# Substitutions in an antibody Fv against an iron-only hydrogenase system regulator

The target was an iron-only hydrogenase system regulator from Bacillota.

Target sequence: MEKDTAKEAAKEATKLAVIAIVVECEESVRELNELLHGWSNYIIGRMGIPHRERNVSLISIAMDAPADVISALSGNLGRINGVSAKVAYSKMPQQPVR

Starting heavy chain (HC) and light chain (LC), each numbered sequentially: VH: QVQLQESGPGLVKPSETLSLTCTVSGFSVSKSNWHWVRQAPGKGLEWLGVILHNGDTYYNTPFTSRLTISVDTSKNQFSLKLSSVTAADTAVYYCAREKNWSLQHWGQGTLVTVSS VL: EIVLTQSPDFQSVTPKEKVTITCRASQSVRFLLHWYQQKPDQSPKLLIKHAKTLMSGIPSRFSGSGSGTDFTLTINSLEAEDAATYYCQQSFGEILTFGQGTKLEIK

In silico complex, binder last:
């Protein structure tokens, strides 16, 4: 492939990451889901476990996306009241699967 | 129903610290993200920074060494301190509340003039 | 830093005409683009959040479109009270930024 195609592929290089999310305000779940829907094309999996006695939900989001996209989602999750998020990145970069 | 009111001195001498307070009514300051935005006379809006519900702060790049945003939950207020001011810091200063990642509630603005 | 470039900077407009203001982002901001109206000596007022969602109490002649990098604010039938400066603003990044503003005047 030409140099321009290689540059565009490298520019769009993606990483695998898991975002660990803690929701301590059940009223914020609607806003959280709205945000995740806006990133849905990058999310490859989601798991959630509610802990009803403490009114807390634990959520894990698996992503395949450019690093700045992952960082932007994590930052915007943290803007939601009662929501905190942390990212764990794969050590090896991955290209999108065709 | 949510209301924000800026207060503080309208005149600040060069090299001193500009200090403003935003008083919040109708909502708890601890449950939202609070922004400062300024507008120099005849110019556009300039975002200064935010303090999040969890206490984390983010500042616009030119201000990282001079700007502090803080919250006082007992008074339901948040504040701005901008150190080492010059005439370039003369502006109308607005406080604003973030909801759904947008600035939905604004104070009326207060003019701060930096002059000898 | 995500730069937002509005076009035009100024526009003089006859009432009842259609007005289009554009905002171009230096990188994708997805749907996190918002439009504000500011009249002289007033605070900014949120018109449209998330590129397309009209805020409560804003007249239906206002609409927004776009996603990613290219966004448009449309006023379908301009009224005299719409003379103001309009700003786009992104909240995709950690550092929020505004466009430079578009001033609309009535002919």
């Amino acid at each position: 492939m030409e140099k321009d195609t290689a540059k565009e592929a490298a520019k769009e290089a993606t990483k695998l990451a898991v975002i660990a999310i803690v929701v301590e305000c059940e009223e914020s779940v609607r806003e959280l889901n709205e945000l995740l829907h806006g990133w849905s094309n990058y999310i490859i999996g989601r798991m959630g476990i509610p802990h009803r006695e403490r009114n807390v939900s634990l959520i894990s989001i698996a992503m395949d996306a450019p690093a700045d996209v992952i960082s932007a989602l994590s930052g915007n999750l943290g803007r939601i009241n009662g929501v905190s998020a942390k990212v764990a990145y794969s050590k090896m970069p991955q290209q999108p699967v065709r | 129903q949510v209301q924000l009111q800026e207060s503080g001195p309208g005149l600040v001498k060069p090299s001193e610290t500009l200090s403003l307070t935003c008083t919040v009514s109708g909502f708890s300051v601890s449950k939202s993200n609070w922004h400062w935005v300024r507008q120099a006379p005849g110019k556009g809006l300039e975002w200064l920074g935010v303090i999040l519900h969890n206490g984390d702060t983010y500042y616009n790049t030119p201000f990282t060494s001079r700007l502090t945003i803080s919250v006082d939950t007992s008074k339901n207020q948040f504040s701005l301190k901008l150190s080492s001011v010059t005439a370039a810091d003369t502006a109308v200063y607005y406080c604003a509340r973030e909801k759904n990642w947008s600035l939905q509630h604004w104070g009326q603005g207060t003019l701060v003039t930096v002059s000898s | 830093e995500i730069v937002l470039t509005q076009s035009p900077d100024f526009q003089s407009v006859t009432p009842k005409e259609k007005v289009t203001i554009t905002c171009r982002a230096s990188q994708s901001v997805r749907f996190l683009l918002h439009w504000y109206q500011q009249k002289p000596d007033q605070s900014p007022k949120l018109l449209i959040k998330h590129a397309k969602t009209l805020m409560s109490g804003i007249p239906s002649r206002f609409s927004g479109s776009g996603s990613g990098t290219d966004f448009t604010l449309t006023i379908n039938s301009l009224e005299a009270e719409d003379a103001a400066t309009y700003y786009c603003q992104q909240s995709f990044g950690e550092i929020l930024t505004f466009g430079q503003g578009t001033k609309l005047e009535i002919k």

All structures and binding outcomes described here were predicted by computation, and none was measured.

## 1. HC L52->R and LC S91->V

In the presence of HC L52->R and LC S91->V, predicted binding appeared weaker than in the starting design. HC L52, in CDR-H2, had rested against target R79. The arginine kept that contact and hydrogen-bonded to the target G75 backbone, but brought two positive charges together.

LC V91 and G93 gained backbone hydrogen bonds, while the losses included the salt bridge from HC E98 to target R79. Charge repulsion may have outweighed the gains.

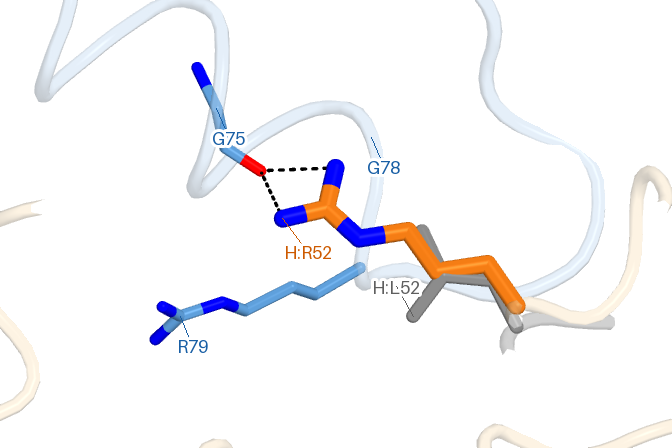
HC L52->R beside target G75, G78 and R79, with the old side chain gray, the new one orange and target residues blue. In every panel, a dashed line is a polar contact in that particular model; the discussion ignores those that don't recur across predictions.

## 2. HC N33->Y and HC H53->A

Given HC N33->Y and HC H53->A, the binder was predicted to bind far worse than the starting design. HC N33, in CDR-H1, had hydrogen-bonded to the target R79 backbone. HC H53 had bonded to the backbone of target G78 and I80 while lying against R79, I80 and N81.

The candidate could not be placed reliably, so its contacts were unknown. Alanine presumably gave up the histidine's bonds, and tyrosine may have been too bulky.

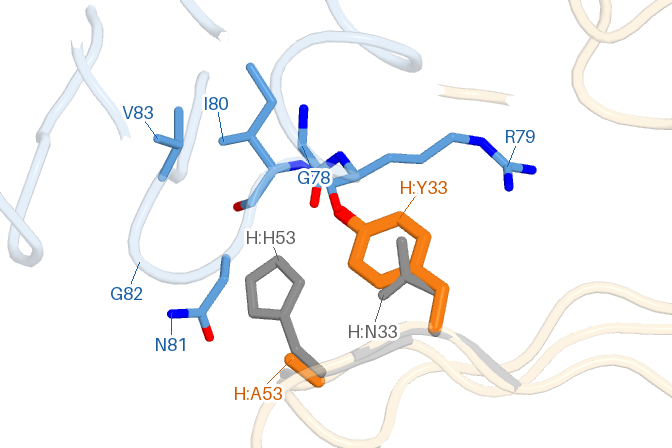
HC H53->A and HC N33->Y, laid onto the earlier design's pose, with target G78, R79, I80, N81, G82 and V83.

## 3. HC E98->Y and LC Q27->N

The pairing of HC E98->Y and LC Q27->N was highly unfavorable for predicted binding. HC E98, in CDR-H3, had formed the salt bridge with target R79, whereas LC Q27 had only grazed target D68. No dependable pose emerged, but losing the negative charge seemed the likelier cause. The starting design remained the best so far.

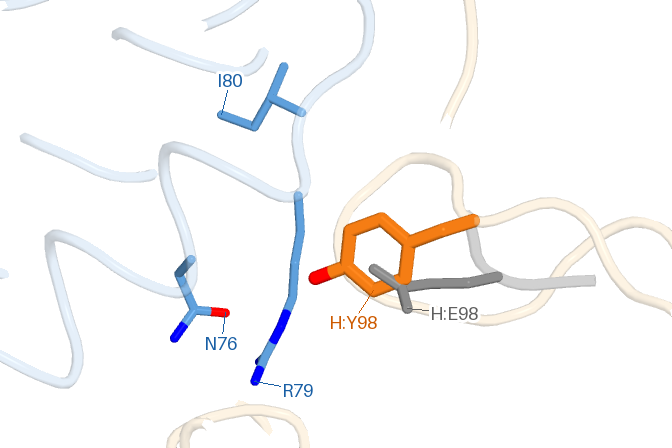
HC E98->Y with target N76, R79 and I80.

## 4. HC K31->T and LC F31->I

The modelled interaction of the HC K31->T and LC F31->I candidate lost strength against the starting design. Either residue at HC position 31 merely brushed target N81. In CDR-L1, however, LC F31 had covered target L35, G38 and W39, and isoleucine found no lasting contact.

Neighboring LC R30 also lost its hydrogen bonds to target G38 and N41. A flat ring probably suited the helix surface left open by glycine better than a branched side chain did.

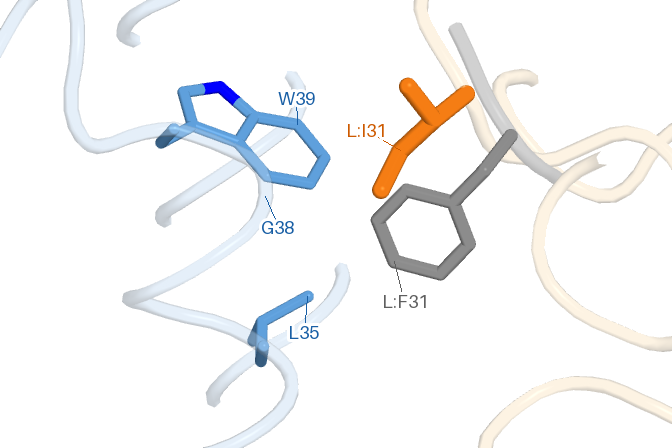
LC F31->I with target L35, G38 and W39.

## 5. LC F31->M and LC L32->F

With LC F31->M and LC L32->F, the binder was expected to bind far less avidly than the starting design. Both original residues had pressed against target W39. Although the replacements were also hydrophobic, no trustworthy pose was found, suggesting that this patch required a particular shape as well as nonpolar chemistry.

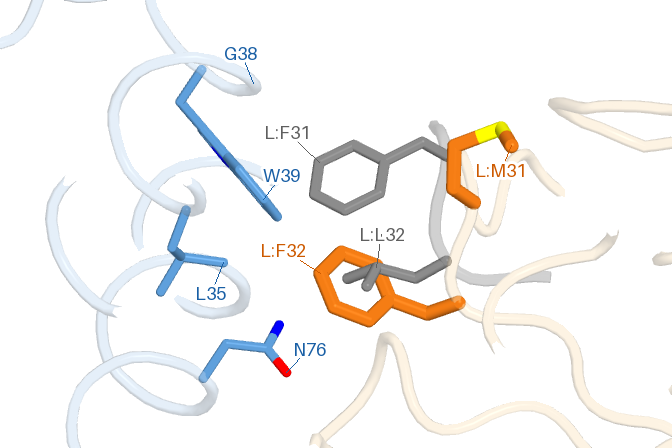
LC L32->F and LC F31->M with target L35, G38, W39 and N76.

## 6. HC E98->L and LC S91->E

In the presence of HC E98->L and LC S91->E, computed binding fell far below that of the starting design. Leucine removed the charge that had paired with target R79. LC S91, in CDR-L3, had scarcely reached target N76, and placing an acid there evidently did not compensate. The complex was too uncertain to reveal new contacts.

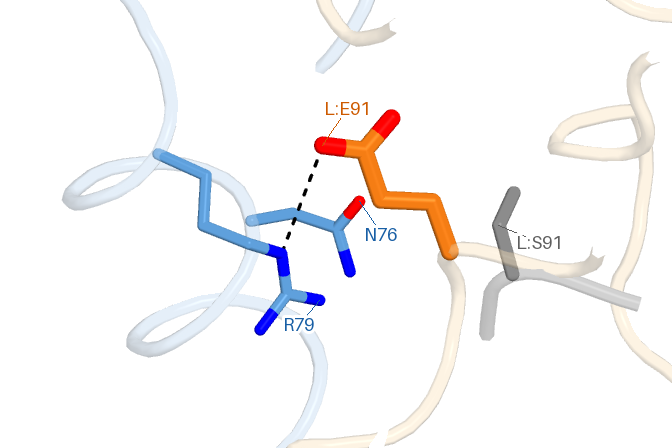
LC S91->E with target N76 and R79.

## 7. HC H35->A and HC E98->R

Given HC H35->A and HC E98->R, the binder was predicted to bind much worse than the starting design. HC H35 had made only glancing contact with target R79, while the second substitution turned that arginine's acidic partner into a like charge. Repulsion was a plausible explanation, though there was no reliable pose to confirm it.

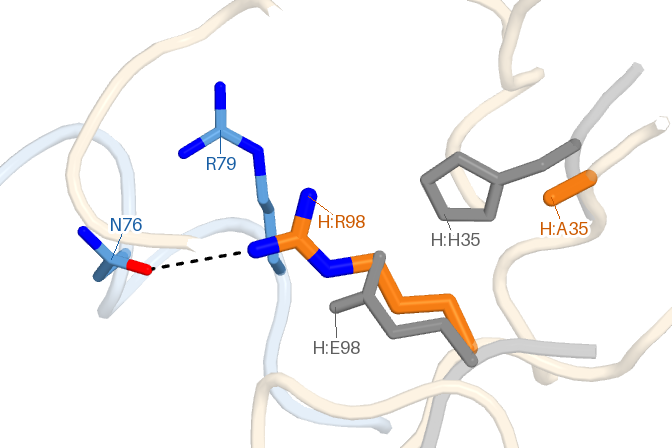
HC E98->R and HC H35->A with target N76 and R79.

## 8. HC H53->S and LC L32->V

Together, HC H53->S and LC L32->V were unfavorable for modelled binding relative to the starting design. Serine lost the histidine's hydrogen bonds to the target backbone and touched only target N81. Valine no longer reached target W39.

The binder shifted, and LC R30 gained a salt bridge with target E12, but HC W101 lost its packing against target E31 and R79. The shorter side chains may have stopped holding the antibody in register.

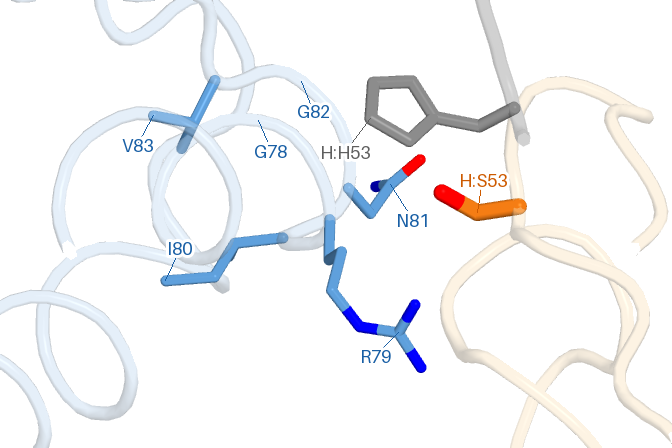
HC H53->S with target G78, R79, I80, N81, G82 and V83.

## 9. LC F92->Y and LC L96->F

The predicted interaction of the LC F92->Y and LC L96->F candidate gained strength over the starting design. In CDR-L3, LC Y92 preserved the packing against target W39 and A72 and the backbone hydrogen bond to target N76. LC L96 had hardly met target R79, whereas phenylalanine lay against it.

Aromatic rings pair well with arginine, which may explain the gain, although neither substitution was tested alone. Both were carried forward in the best design so far.

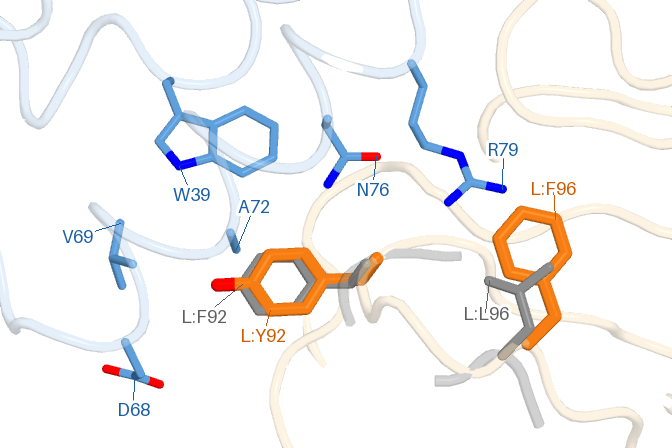
LC F92->Y and LC L96->F with target W39, D68, V69, A72, N76 and R79.

## 10. LC R30->L and LC E94->K

With LC R30->L and LC E94->K, the binder was expected to bind far more avidly than candidate 9. LC R30 had contacted target W39 and Y42 and hydrogen-bonded to target N41 and the G38 backbone. Leucine kept only the W39 contact. LC position 94 skimmed target R79 both before and after its charge reversal.

Leucine may have been easier to bury beside tryptophan, but the contacts did not explain so large a gain. Both substitutions were kept, making this the best design so far.

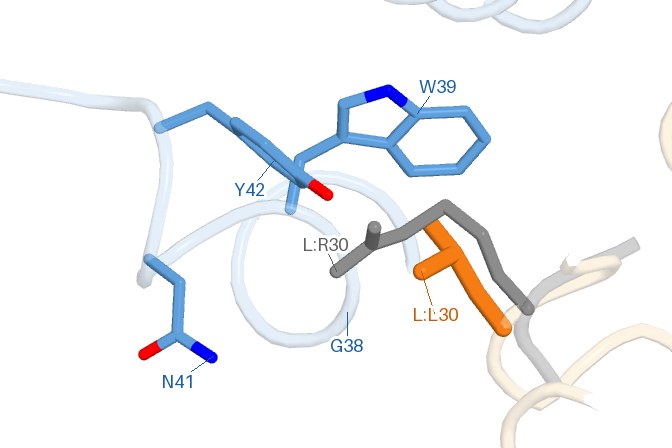
LC R30->L with target G38, W39, N41 and Y42.

## 11. HC N100->K and LC Y92->S

In the presence of HC N100->K and LC Y92->S, predicted binding appeared diminished relative to candidate 10. HC position 100, in CDR-H3, traded hydrogen bonds with target E31 for a salt bridge with target E34. LC S92 retained the backbone bond to target N76 but lost the packing against W39 and A72, and LC F31 came off target L35. The new charge pair apparently could not repay these losses.

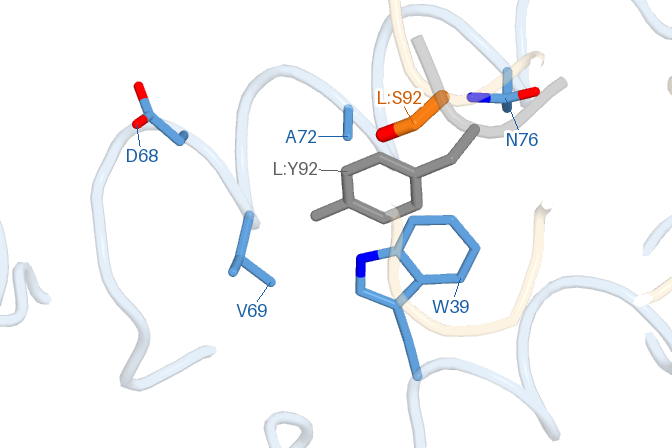
LC Y92->S with target W39, D68, V69, A72 and N76.

## 12. HC N33->Y and LC H50->R

Given HC N33->Y and LC H50->R, the binder was predicted to bind far worse than the best design so far. HC N33 had hydrogen-bonded to the target R79 backbone, and LC H50, in CDR-L2, to target E34. As in candidate 2, no credible pose was obtained. That cast suspicion on the shared tyrosine without clearing the arginine.

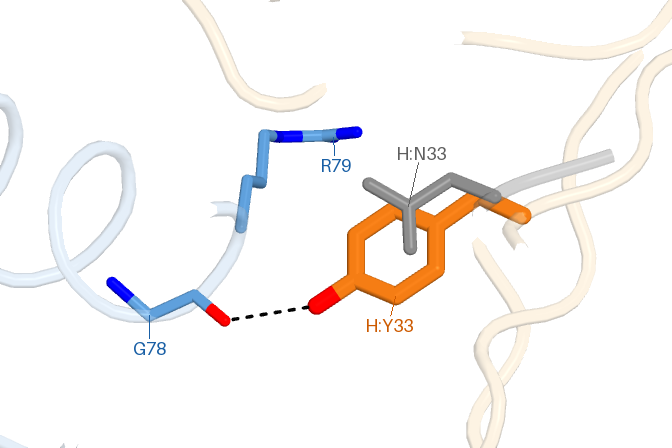
HC N33->Y with target G78 and R79.

## 13. HC N100->S and LC S91->D

Combining HC N100->S with LC S91->D was unfavorable for computed binding compared with candidate 10. Serine kept the backbone hydrogen bond to target E31 but lost the side-chain one. LC D91 gained packing, a backbone hydrogen bond and a salt bridge with target R79.

Other contacts also formed, but LC F31 again left target L35. The losses along that helix may have mattered more, though the contacts gave no clear answer.

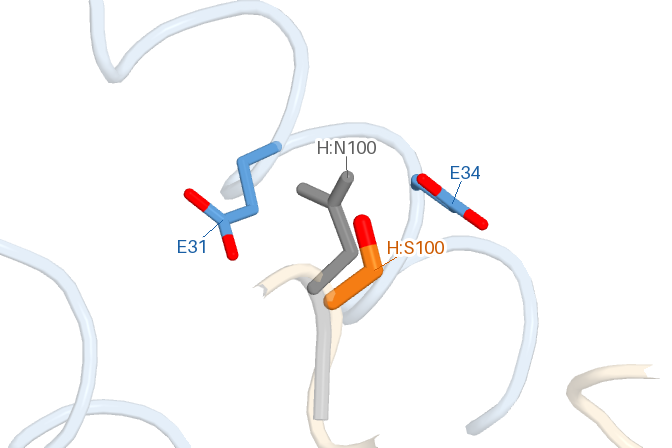
HC N100->S with target E31 and E34.

## 14. HC N33->Q and LC Y92->L

The modelled interaction of the HC N33->Q and LC Y92->L candidate lost strength against the best design so far. Glutamine kept the bond to the target R79 backbone and added packing there. Leucine still touched target W39 and A72 but lost its backbone bond to target N76, while LC S91 gained one.

These contacts did not readily explain the decline. A preference for a ring at LC position 92 would fit this candidate and candidates 9 and 11.

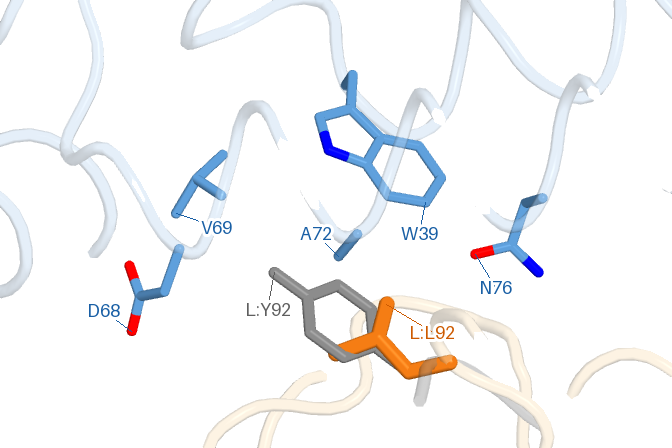
LC Y92->L with target W39, D68, V69, A72 and N76.

## 15. LC L30->F and LC F96->I

With LC L30->F and LC F96->I, the binder was expected to bind about as well as candidate 10. LC F30 extended beyond target W39 to Y42 and V69, while LC I96 lost steady contact with target R79. A gain and a loss may have cancelled, and neither substitution was kept.

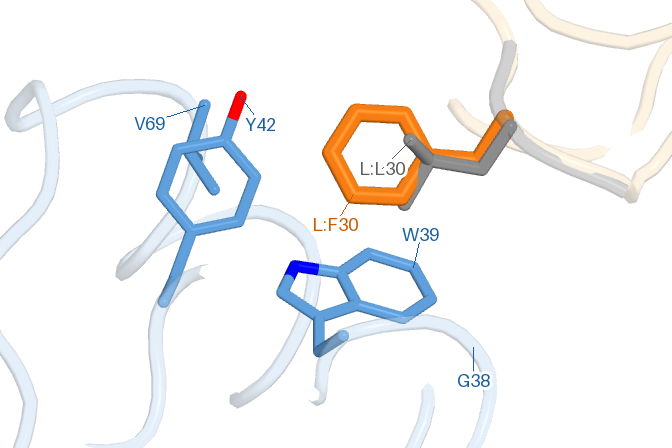
LC L30->F with target G38, W39, Y42 and V69.

## The resulting design

Candidate 10 was the best overall, with predicted binding far better than at the start. It carried LC R30->L, F92->Y, E94->K and L96->F.

Final sequence: VH: QVQLQESGPGLVKPSETLSLTCTVSGFSVSKSNWHWVRQAPGKGLEWLGVILHNGDTYYNTPFTSRLTISVDTSKNQFSLKLSSVTAADTAVYYCAREKNWSLQHWGQGTLVTVSS VL: EIVLTQSPDFQSVTPKEKVTITCRASQSVLFLLHWYQQKPDQSPKLLIKHAKTLMSGIPSRFSGSGSGTDFTLTINSLEAEDAATYYCQQSYGKIFTFGQGTKLEIK

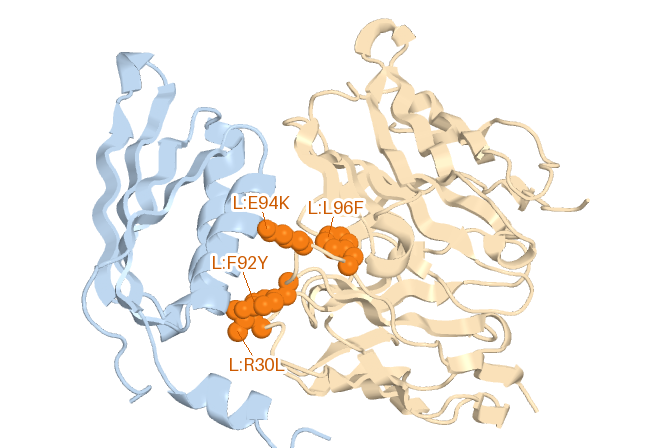
The whole final complex, with the target pale blue, the binder pale orange and side chains that differ from the start as orange spheres.

## What the predictions favored

Around target R79, the predictions favored an acid at HC E98 and compact hydrogen-bonding side chains at HC N33 and H53 to engage the target's loop backbone. A ring at LC F96 probably helped. HC W101, never varied, spanned target E31, L35, R79 and I80, while polar HC N100 and LC H50 bonded to target E31 and E34, respectively.

Around target W39, they favored well-fitted hydrophobic groups: aromatic rings at LC positions 31 and 92, leucine at LC 32, and leucine or possibly phenylalanine at LC 30. LC K94 accompanied the largest gain but had no clear role.

Because substitutions came in pairs, these preferences remained inferences. The predictions argued against removing the HC E98 charge, placing arginine at HC 52 or tyrosine at HC 33, shrinking HC H53 or LC F31, L32 and Y92, and trading established contacts for a new salt bridge.